# Shaping a nanobody against RelE

Our target is RelE, the toxin of a bacterial addiction module. The site combines helices, strands and loops, with a largely hydrophobic surface and several glutamates.

Target: MQTIVELPEYIQRASRLLSEPEKKGIINYLASHPQSGAIMQGTGGIRKFRWASGNKGKSGGVRVIYYYYNKLIPLFLLTVFGKNEKDNLSKSERNELAKFANLLSKNYGEPDV

Starting nanobody: QVQLQESGGGLVQPGGSLRLSCAASGFISSIILMRWYRQAPGEEREFVAFIVVSSDFTNYADSVKGRFTISRDNGKNTLYLQMNSLKPEDTAVYFCVAMLSRFRDSWGQGTQVTVSS

The predicted pose of the binder on its target:
């Protein structure tokens, strides 16, 4: 039901970090559970959640960064990174994401909580 | 890198119409969202409209909703702004802006729109 749009950075990183079944699993899960990720403070609704990468080992996985506002606009898959690659977005990256989120949500009612 | 060139500005009477164009060149595959902003003399830049490249999802500022239409030509990498029912308060320099991967902006040089009797 929720429309999902993959942005270029997500596509590029996901192709290196995830198999095709894993990419489909992320999309299917978020389409059903768009609010499952934790909101990143100061971003205006950018969310992060962890996706376990395969069943091969106990370590590994990715952190998916996405934007969900409500059902009236698409859920945007913004980027993805490995657990050992990056802990969090920089302040500059967070500020740019907040501008992006504000542009997307303008004039589309109240956010889903 | 992405280069943006606006055109189509000019002088028009209140109630008239103009169509702005923005040609994108260079590393255009990195563009995720395109926008129009405007700036009147002595004012801050004001959001006008955007379109998401991959989905054609659009949004507008309240002040232009119903009068302006943002669109693009996929084959020509051109962004348009159809401006109808123009008012004196629409007088401004209009900028085409591309948001690139990593959420950085690339700005055009702007085109002047003047609405005056």
């Amino acid at each position: 039901m929720q429309t999902i749009v993959e942005l270029p950075e997500y596509i590029q990183r996901a192709s290196r970090l995830l198999s095709e079944p894993e990419k489909k699993g992320i999309i299917n899960y978020l389409a059903s559970h768009p609010q499952s990720g934790a909101i990143m403070q100061g971003t205006g609704g950018i969310r992060k959640f962890r996706w376990a990468s395969g069943n091969k080992g106990k370590s590994g996985g990715v952190r998916v960064i996405y934007y969900y506002y409500n059902k009236l606009i698409p859920l945007f898959l913004l980027t993805v990174f490995g657990k050992n690659e990056k802990d969090n977005l920089s302040k500059s990256e967070r500020n740019e994401l907040a501008k992006f989120a504000n542009l997307l949500s303008k004039n589309y009612g109240e956010p889903d909580v | 890198q992405v280069q943006l060139q606006e055109s189509g500005g000019g002088l028009v009477q209140p109630g008239g119409s103009l169509r702005l164009s923005c040609a994108a060149s260079g590393f255009i595959s990195s563009i995720i969202l395109m926008r129009w902003y405007r700036q009147a003399p002595g004012e801050e830049r004001e959001f006008v409209a955007f379109i998401v490249v991959s989905s054609d999802f659009t949004n507008y500022a309240d002040s232009v909703k119903g009068r302006f239409t943002i669109s693009r030509d996929n084959g020509k990498n051109t962004l348009y702004l159809q401006m109808n029912s123009l008012k004196p308060e629409d007088t401004a320099v209009y900028f085409c802006v591309a948001m690139l991967s990593r959420f950085r902006d690339s700005w055009g040089q702007g085109t002047q729109v003047t609405v005056s009797s």

Numbering runs sequentially along each chain, without an antibody scheme. Every structure and verdict here comes from computation rather than measurement. Each variant is compared with the working design, our best so far, and swaps always name binder residues.

## Leu33 to Asp, Ser101 to Ile, Arg102 to Gln

In CDR1, Leu33 rests on target Phe100. In CDR3, Ser101 has no steady partner and Arg102 grazes target Glu9. Carrying these swaps, the binder is predicted to attach far more firmly, so we keep them all.

Ile101 now covers target Pro8 and Glu9, Gln102's backbone hydrogen-bonds to that glutamate, and Asp33 still meets target Phe100. Added hydrophobic burial plausibly helps, though the swaps share the credit.

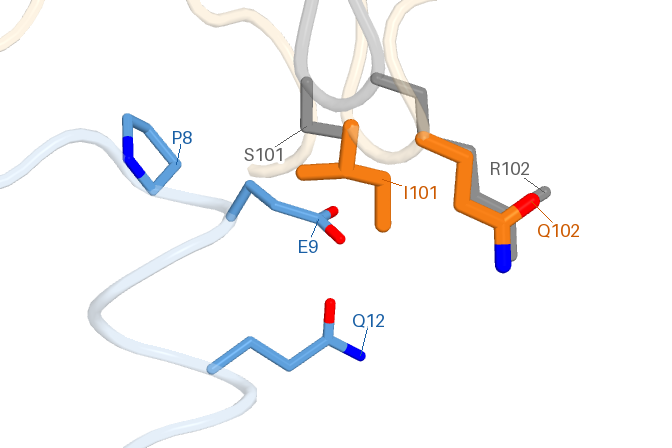
Ser101 to Ile and Arg102 to Gln beside target Pro8, Glu9 and Gln12, with old side chains gray, new ones orange and the target blue. Each close-up shows one of several predicted models, with close polar atoms joined by dashes; the discussion ignores those that don't recur across predictions.

## Ile28 to Thr, Phe50 to Met

Ile28 makes no lasting contact, while Phe50, in CDR2, lies against target Phe100, Leu103 and Leu104. The predicted effect on affinity is detrimental, and we keep neither.

Thr28 stays uninvolved. Met50 reaches the leucines, but both it and binder Val52 lose target Phe100, which may explain the decline.

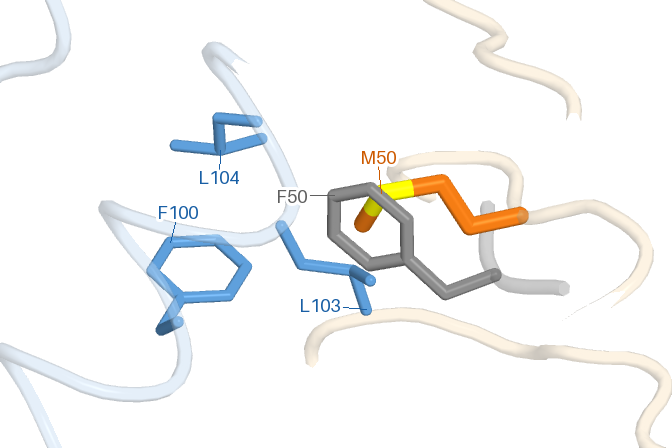
Phe50 to Met beside target Phe100, Leu103 and Leu104.

## Phe50 to Met, Ser55 to Ala, Leu100 to Val, Ile101 to Leu

Phe50 sits as before, Ser55 touches target Val5, Leu100 has no steady partner, and Ile101 covers target Pro8 and Glu9. The binder bearing these swaps is predicted to engage more tightly, and becomes the working design.

This time Met50 retains target Phe100, Ala55 and Leu101 inherit their predecessors' contacts, and binder Asn59 gains a hydrogen bond to target Leu104's backbone. Methionine's fit seems to depend on the accompanying swaps.

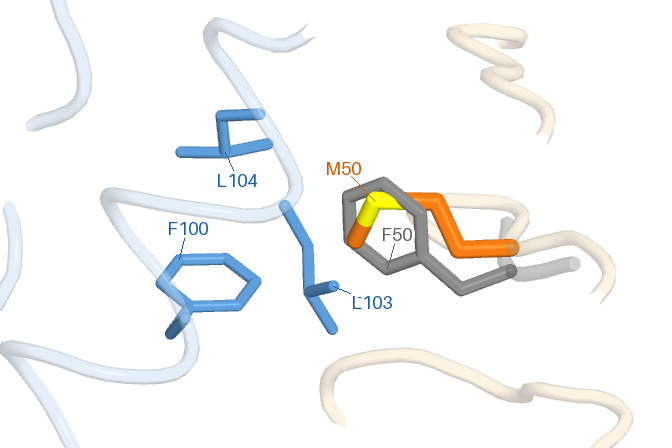
Phe50 to Met among target Phe100, Leu103 and Leu104.

## Asp33 to Leu, Gln102 to Arg

Asp33 contacts target Phe100, and Gln102 bonds to target Glu9. Restoring the original residues gives much poorer predicted binding, so the working design stands.

Arg102 keeps the backbone bond but approaches target Arg13, suggesting repulsion. Leu33 still touches target Phe100, yet binder Met50 and Val52 lose it. Either change could be responsible.

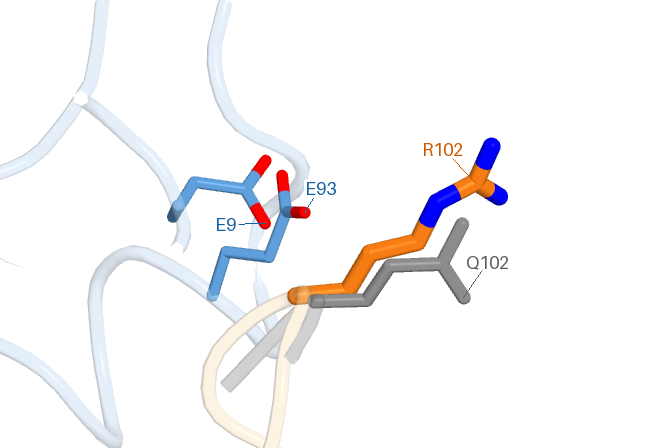
Gln102 to Arg near target Glu9 and Glu93.

## Ala55 to Gly, Phe57 to Gln, Leu101 to Ser

Ala55 touches target Val5, and Leu101 target Pro8 and Glu9. CDR2's Phe57 nestles among target Ile73, Pro74, Phe76, Leu104 and Tyr108. We flag a large predicted affinity loss and move on.

No reliable placement emerges, perhaps because every swap removes nonpolar surface.

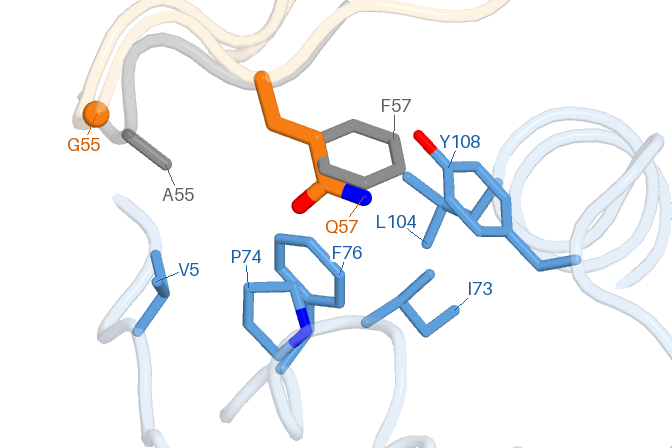
Phe57 to Gln and Ala55 to Gly, overlaid on the earlier pose near target Val5, Phe76 and Tyr108.

## Asp33 to Tyr, Val52 to Ile, Ser54 to Val, Phe103 to Gly

Asp33 and Val52 share target Phe100, and Ser54 skims target Val5 through Pro8. CDR3's Phe103 lies against target Glu9, Thr79, Glu93 and Leu97. With these swaps, the binder is expected to attach far less firmly, and we discard them.

The pose is uncertain. Glycine could leave the ring's space empty while larger residues crowd elsewhere.

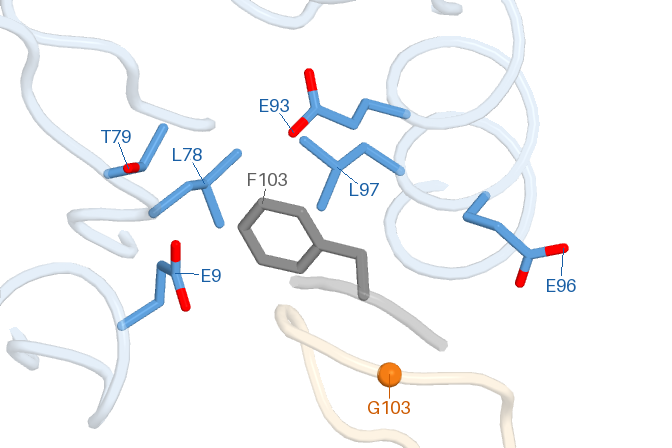
Phe103 to Gly, overlaid on the earlier pose near target Thr79, Glu93 and Leu97.

## Ile32 to Phe, Val52 to Met, Ala55 to Leu, Phe103 to Tyr

Ile32 covers target Leu7 and Pro8, Val52 meets target Phe76 and Phe100, Ala55 touches target Val5, and Phe103 target Leu97. The predicted effect is strongly detrimental, so nothing carries forward.

There is no dependable structure to inspect, but every side chain grows, making crowding plausible.

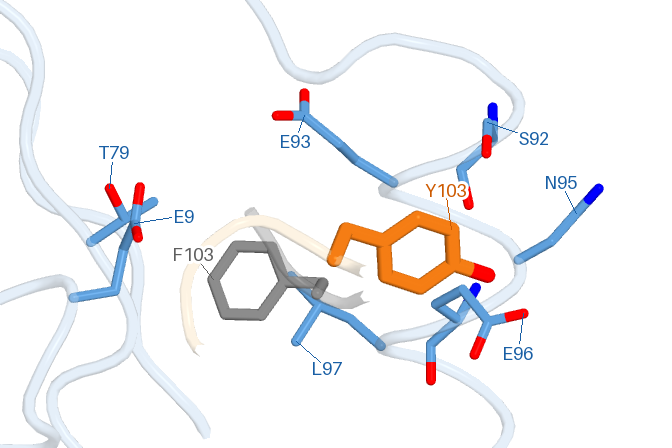
Phe103 to Tyr, overlaid on the earlier pose near target Glu9, Glu93 and Leu97.

## Asp33 to Gly, Phe57 to Ala, Asn59 to Asp

Asp33 meets target Phe100, Phe57 fills its hydrophobic niche, and Asn59 hydrogen-bonds to the backbone of target Leu103, Leu104 and Lys106. This binder is predicted to engage far less tightly, and we drop it.

Its position is unresolved. Alanine lacks the ring, and aspartate cannot donate hydrogen bonds as asparagine does; both may matter.

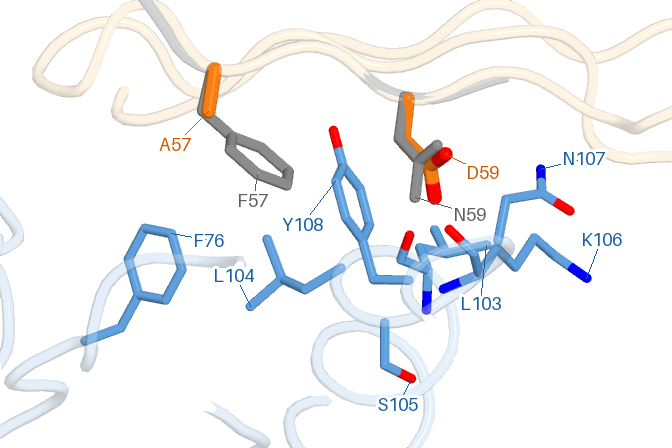
Asn59 to Asp and Phe57 to Ala, overlaid on the earlier pose near target Phe76, Leu104 and Lys106.

## Phe103 to Tyr, Asp105 to Ser

Phe103 rests by target Thr79 and Leu97, while Asp105 sits near the like-charged target Glu96. The variant shows much poorer predicted binding and is set aside.

The binder docks differently, with Tyr103 against target Ile4 and Ile27 and Ser105 lacking a steady partner. Perhaps the added hydroxyl fits the original site badly, outweighing any relief from repulsion.

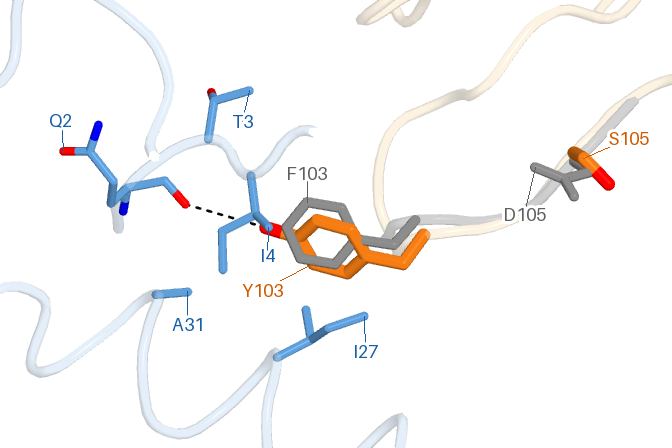
Phe103 to Tyr and Asp105 to Ser near target Ile4 and Ile27, with the old binder overlaid on the variant's pose.

## Ile31 to Val, Phe57 to Glu, Thr58 to Ser, Phe103 to Tyr

Ile31 brushes target Pro8 and Thr58 brushes target Tyr108, while both phenylalanines pack extensively. We flag a large predicted loss and keep the working design.

No convincing pose appears. Putting a charge in Phe57's hydrophobic niche is one suspect, and Tyr103 another.

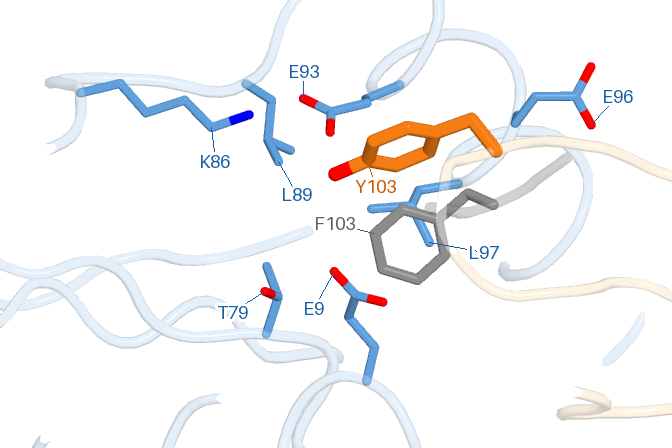
Phe103 to Tyr, overlaid on the earlier pose near target Thr79, Glu93 and Leu97.

## Asp33 to Ile, Ser54 to Val, Phe57 to Val

Asp33 adjoins target Phe100, Ser54 grazes target Val5, and Phe57 spans its niche. Carrying these swaps, the binder is predicted to hold far less firmly, so we leave them behind.

Ile33 meets target Phe100 and Val54 meets target Val5, but Val57 reaches only target Pro74 and Tyr108. Binder Met50 also loses target Phe100. Being hydrophobic may not suffice without the ring's reach.

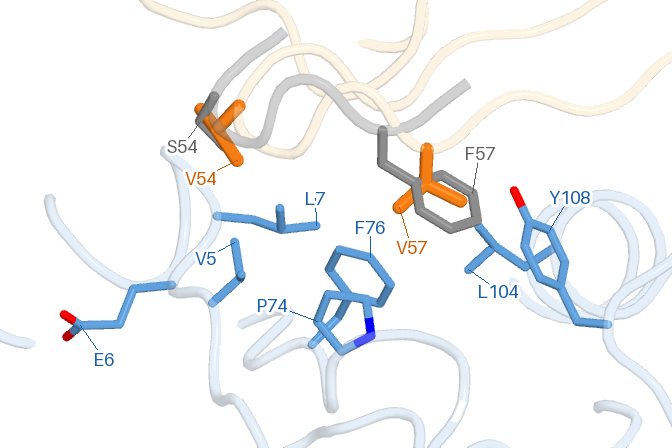
Phe57 to Val and Ser54 to Val near target Val5, Pro74, Phe76 and Tyr108.

## Ile28 to Thr, Asp105 to Leu

Ile28 has no steady partner, and Asp105 faces target Glu96. The predicted effect on affinity is beneficial, and both swaps join the working design.

Leu105 leans against that glutamate, apparently trading repulsion for packing. Thr28 makes no lasting contact, so leucine is the likelier contributor, though it is not tested alone.

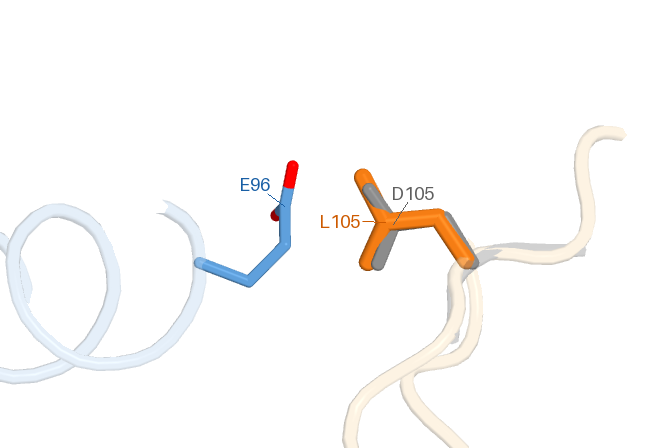
Asp105 to Leu beside target Glu96.

## Val52 to Asn, Phe57 to His, Phe103 to Ile

Val52 and Phe57 share target Phe76, and Phe103 contacts target Thr79 and Leu97. The binder bearing these swaps is expected to engage far less tightly, and is not kept.

The pose shifts. Asn52 and His57 hydrogen-bond to the backbone of target Leu72 and Asn107 respectively, while Ile103 moves toward target Phe100. The new bonds seem a poor exchange for the old packing.

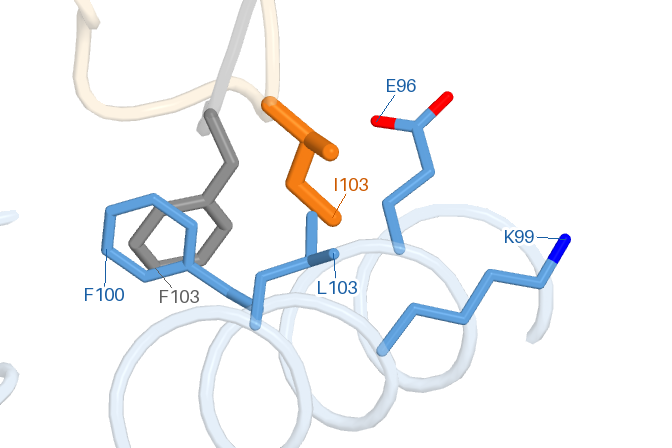
Phe103 to Ile near target Glu96, Lys99 and Phe100, with the old binder overlaid on the variant's pose.

## Ile31 to Pro, Asp33 to Tyr, Arg35 to Met, Leu101 to Gln

Ile31 grazes target Pro8, Asp33 meets target Phe100, Arg35 lies on target Leu103, and Leu101 covers target Pro8 and Glu9. This variant shows much poorer predicted binding, so we pass.

Tyr33 turns to target Leu7, Met35 only skims target Leu103, and Pro31 and Gln101 find no steady partners. The cost is probably spread across these changes.

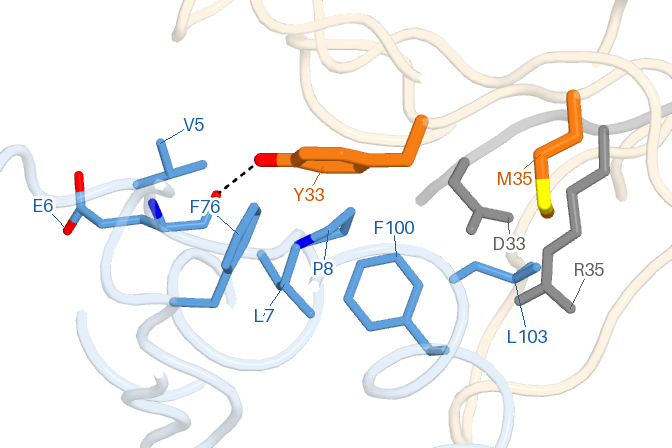
Asp33 to Tyr and Arg35 to Met near target Leu7, Phe100 and Leu103.

## Asp33 to Thr, Met99 to Trp, Leu101 to Trp, Leu105 to His

Asp33 and Met99 contact target Phe100, Leu101 target Pro8, and Leu105 target Glu96. We flag a steep predicted drop in affinity and adopt none.

Without a trustworthy pose, we can only suspect that the tryptophans are too bulky.

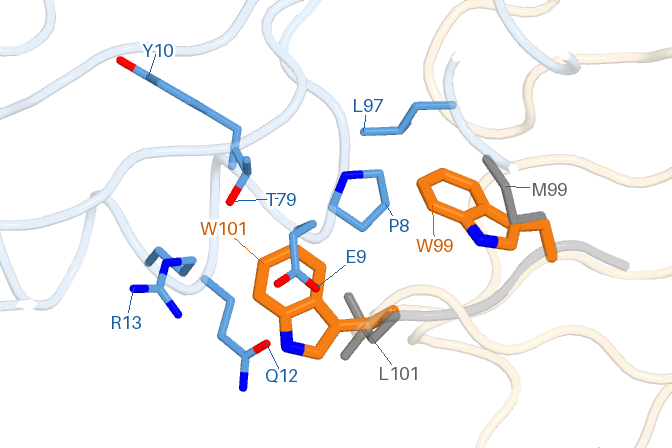
Leu101 to Trp and Met99 to Trp, overlaid on the earlier pose near target Pro8, Glu9 and Leu97.

## Asp33 to Arg, Arg35 to His, Phe57 to Tyr, Thr58 to Asn

Asp33 and Arg35 touch target Phe100 and Leu103 respectively, while Phe57 and, lightly, Thr58 meet target Tyr108. With these swaps, predicted attachment is far weaker, and the working design stays.

The placement is too uncertain for contacts to explain why.

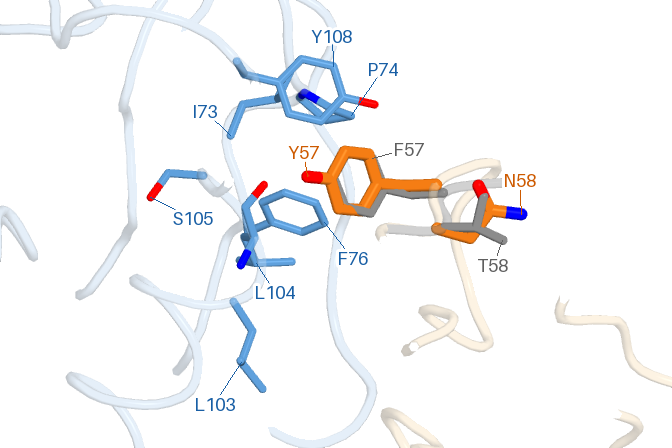
Phe57 to Tyr and Thr58 to Asn, overlaid on the earlier pose near target Pro74, Phe76 and Tyr108.

## Phe103 to Val, Leu105 to Tyr

These residues rest on target Leu97 and Glu96 respectively. The predicted effect is strongly detrimental, so neither swap stays.

No clear pose forms. Valine may underfill the ring's space, though tyrosine could contribute too.

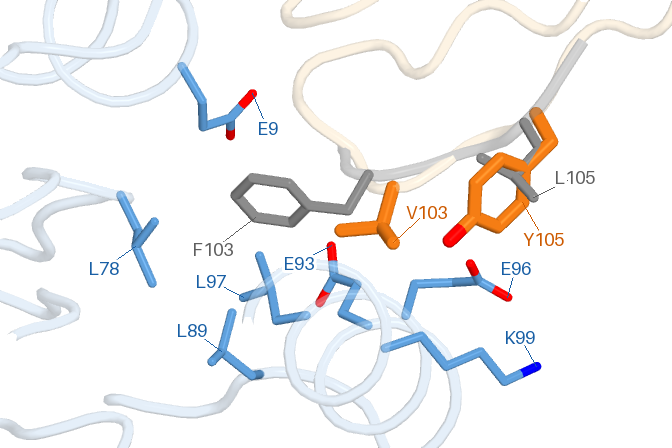
Phe103 to Val and Leu105 to Tyr, overlaid on the earlier pose near target Glu96 and Leu97.

## Gln102 to Asn, Phe103 to Arg

Both residues contact target Glu9, Gln102 through its backbone. This binder is predicted to engage far less tightly, and we decline it.

It finds no settled position. Despite nearby glutamates, arginine may be a poor substitute for a flat, nonpolar ring.

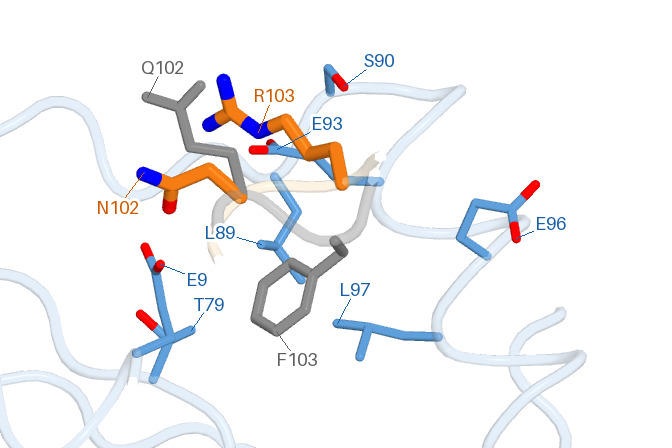
Phe103 to Arg and Gln102 to Asn, overlaid on the earlier pose near target Glu9, Glu93 and Leu97.

## What RelE wants from a binder

The best design carries Thr28, Asp33, Met50, Ala55, Val100, Leu101, Gln102 and Leu105. Its interface is confidently modelled, and its predicted binding far exceeds the starting nanobody's.

Final design: QVQLQESGGGLVQPGGSLRLSCAASGFTSSIIDMRWYRQAPGEEREFVAMIVVSADFTNYADSVKGRFTISRDNGKNTLYLQMNSLKPEDTAVYFCVAMVLQFRLSWGQGTQVTVSS

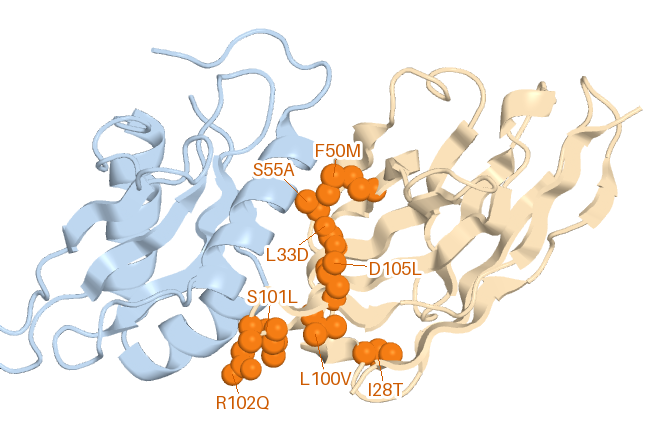
The final complex, with the target pale blue, the binder pale orange and changed side chains as orange spheres.

The predictions favor phenylalanine at binder position 57, among target Pro74, Phe76 and Tyr108, and at 103, against target Thr79 and Leu97. Every variant replacing either fares far worse, although other swaps always come along.

Between these rings, the favored binder covers target Phe100 with Met50, Val52 and Met99, alongside Asp33, whose apparent advantage the contacts do not fully explain. Arg35 and framework Phe47 cover target Leu103, while Asn59 hydrogen-bonds to the nearby target backbone. Medium aliphatic side chains suit binder positions 32 and 101, over target Pro8, and 105, against target Glu96. Neutral glutamine suits position 102.

The predictions argue against shrinking the rings or making them polar, enlarging several interface side chains at once, and placing like charges near target Arg13 or Glu96.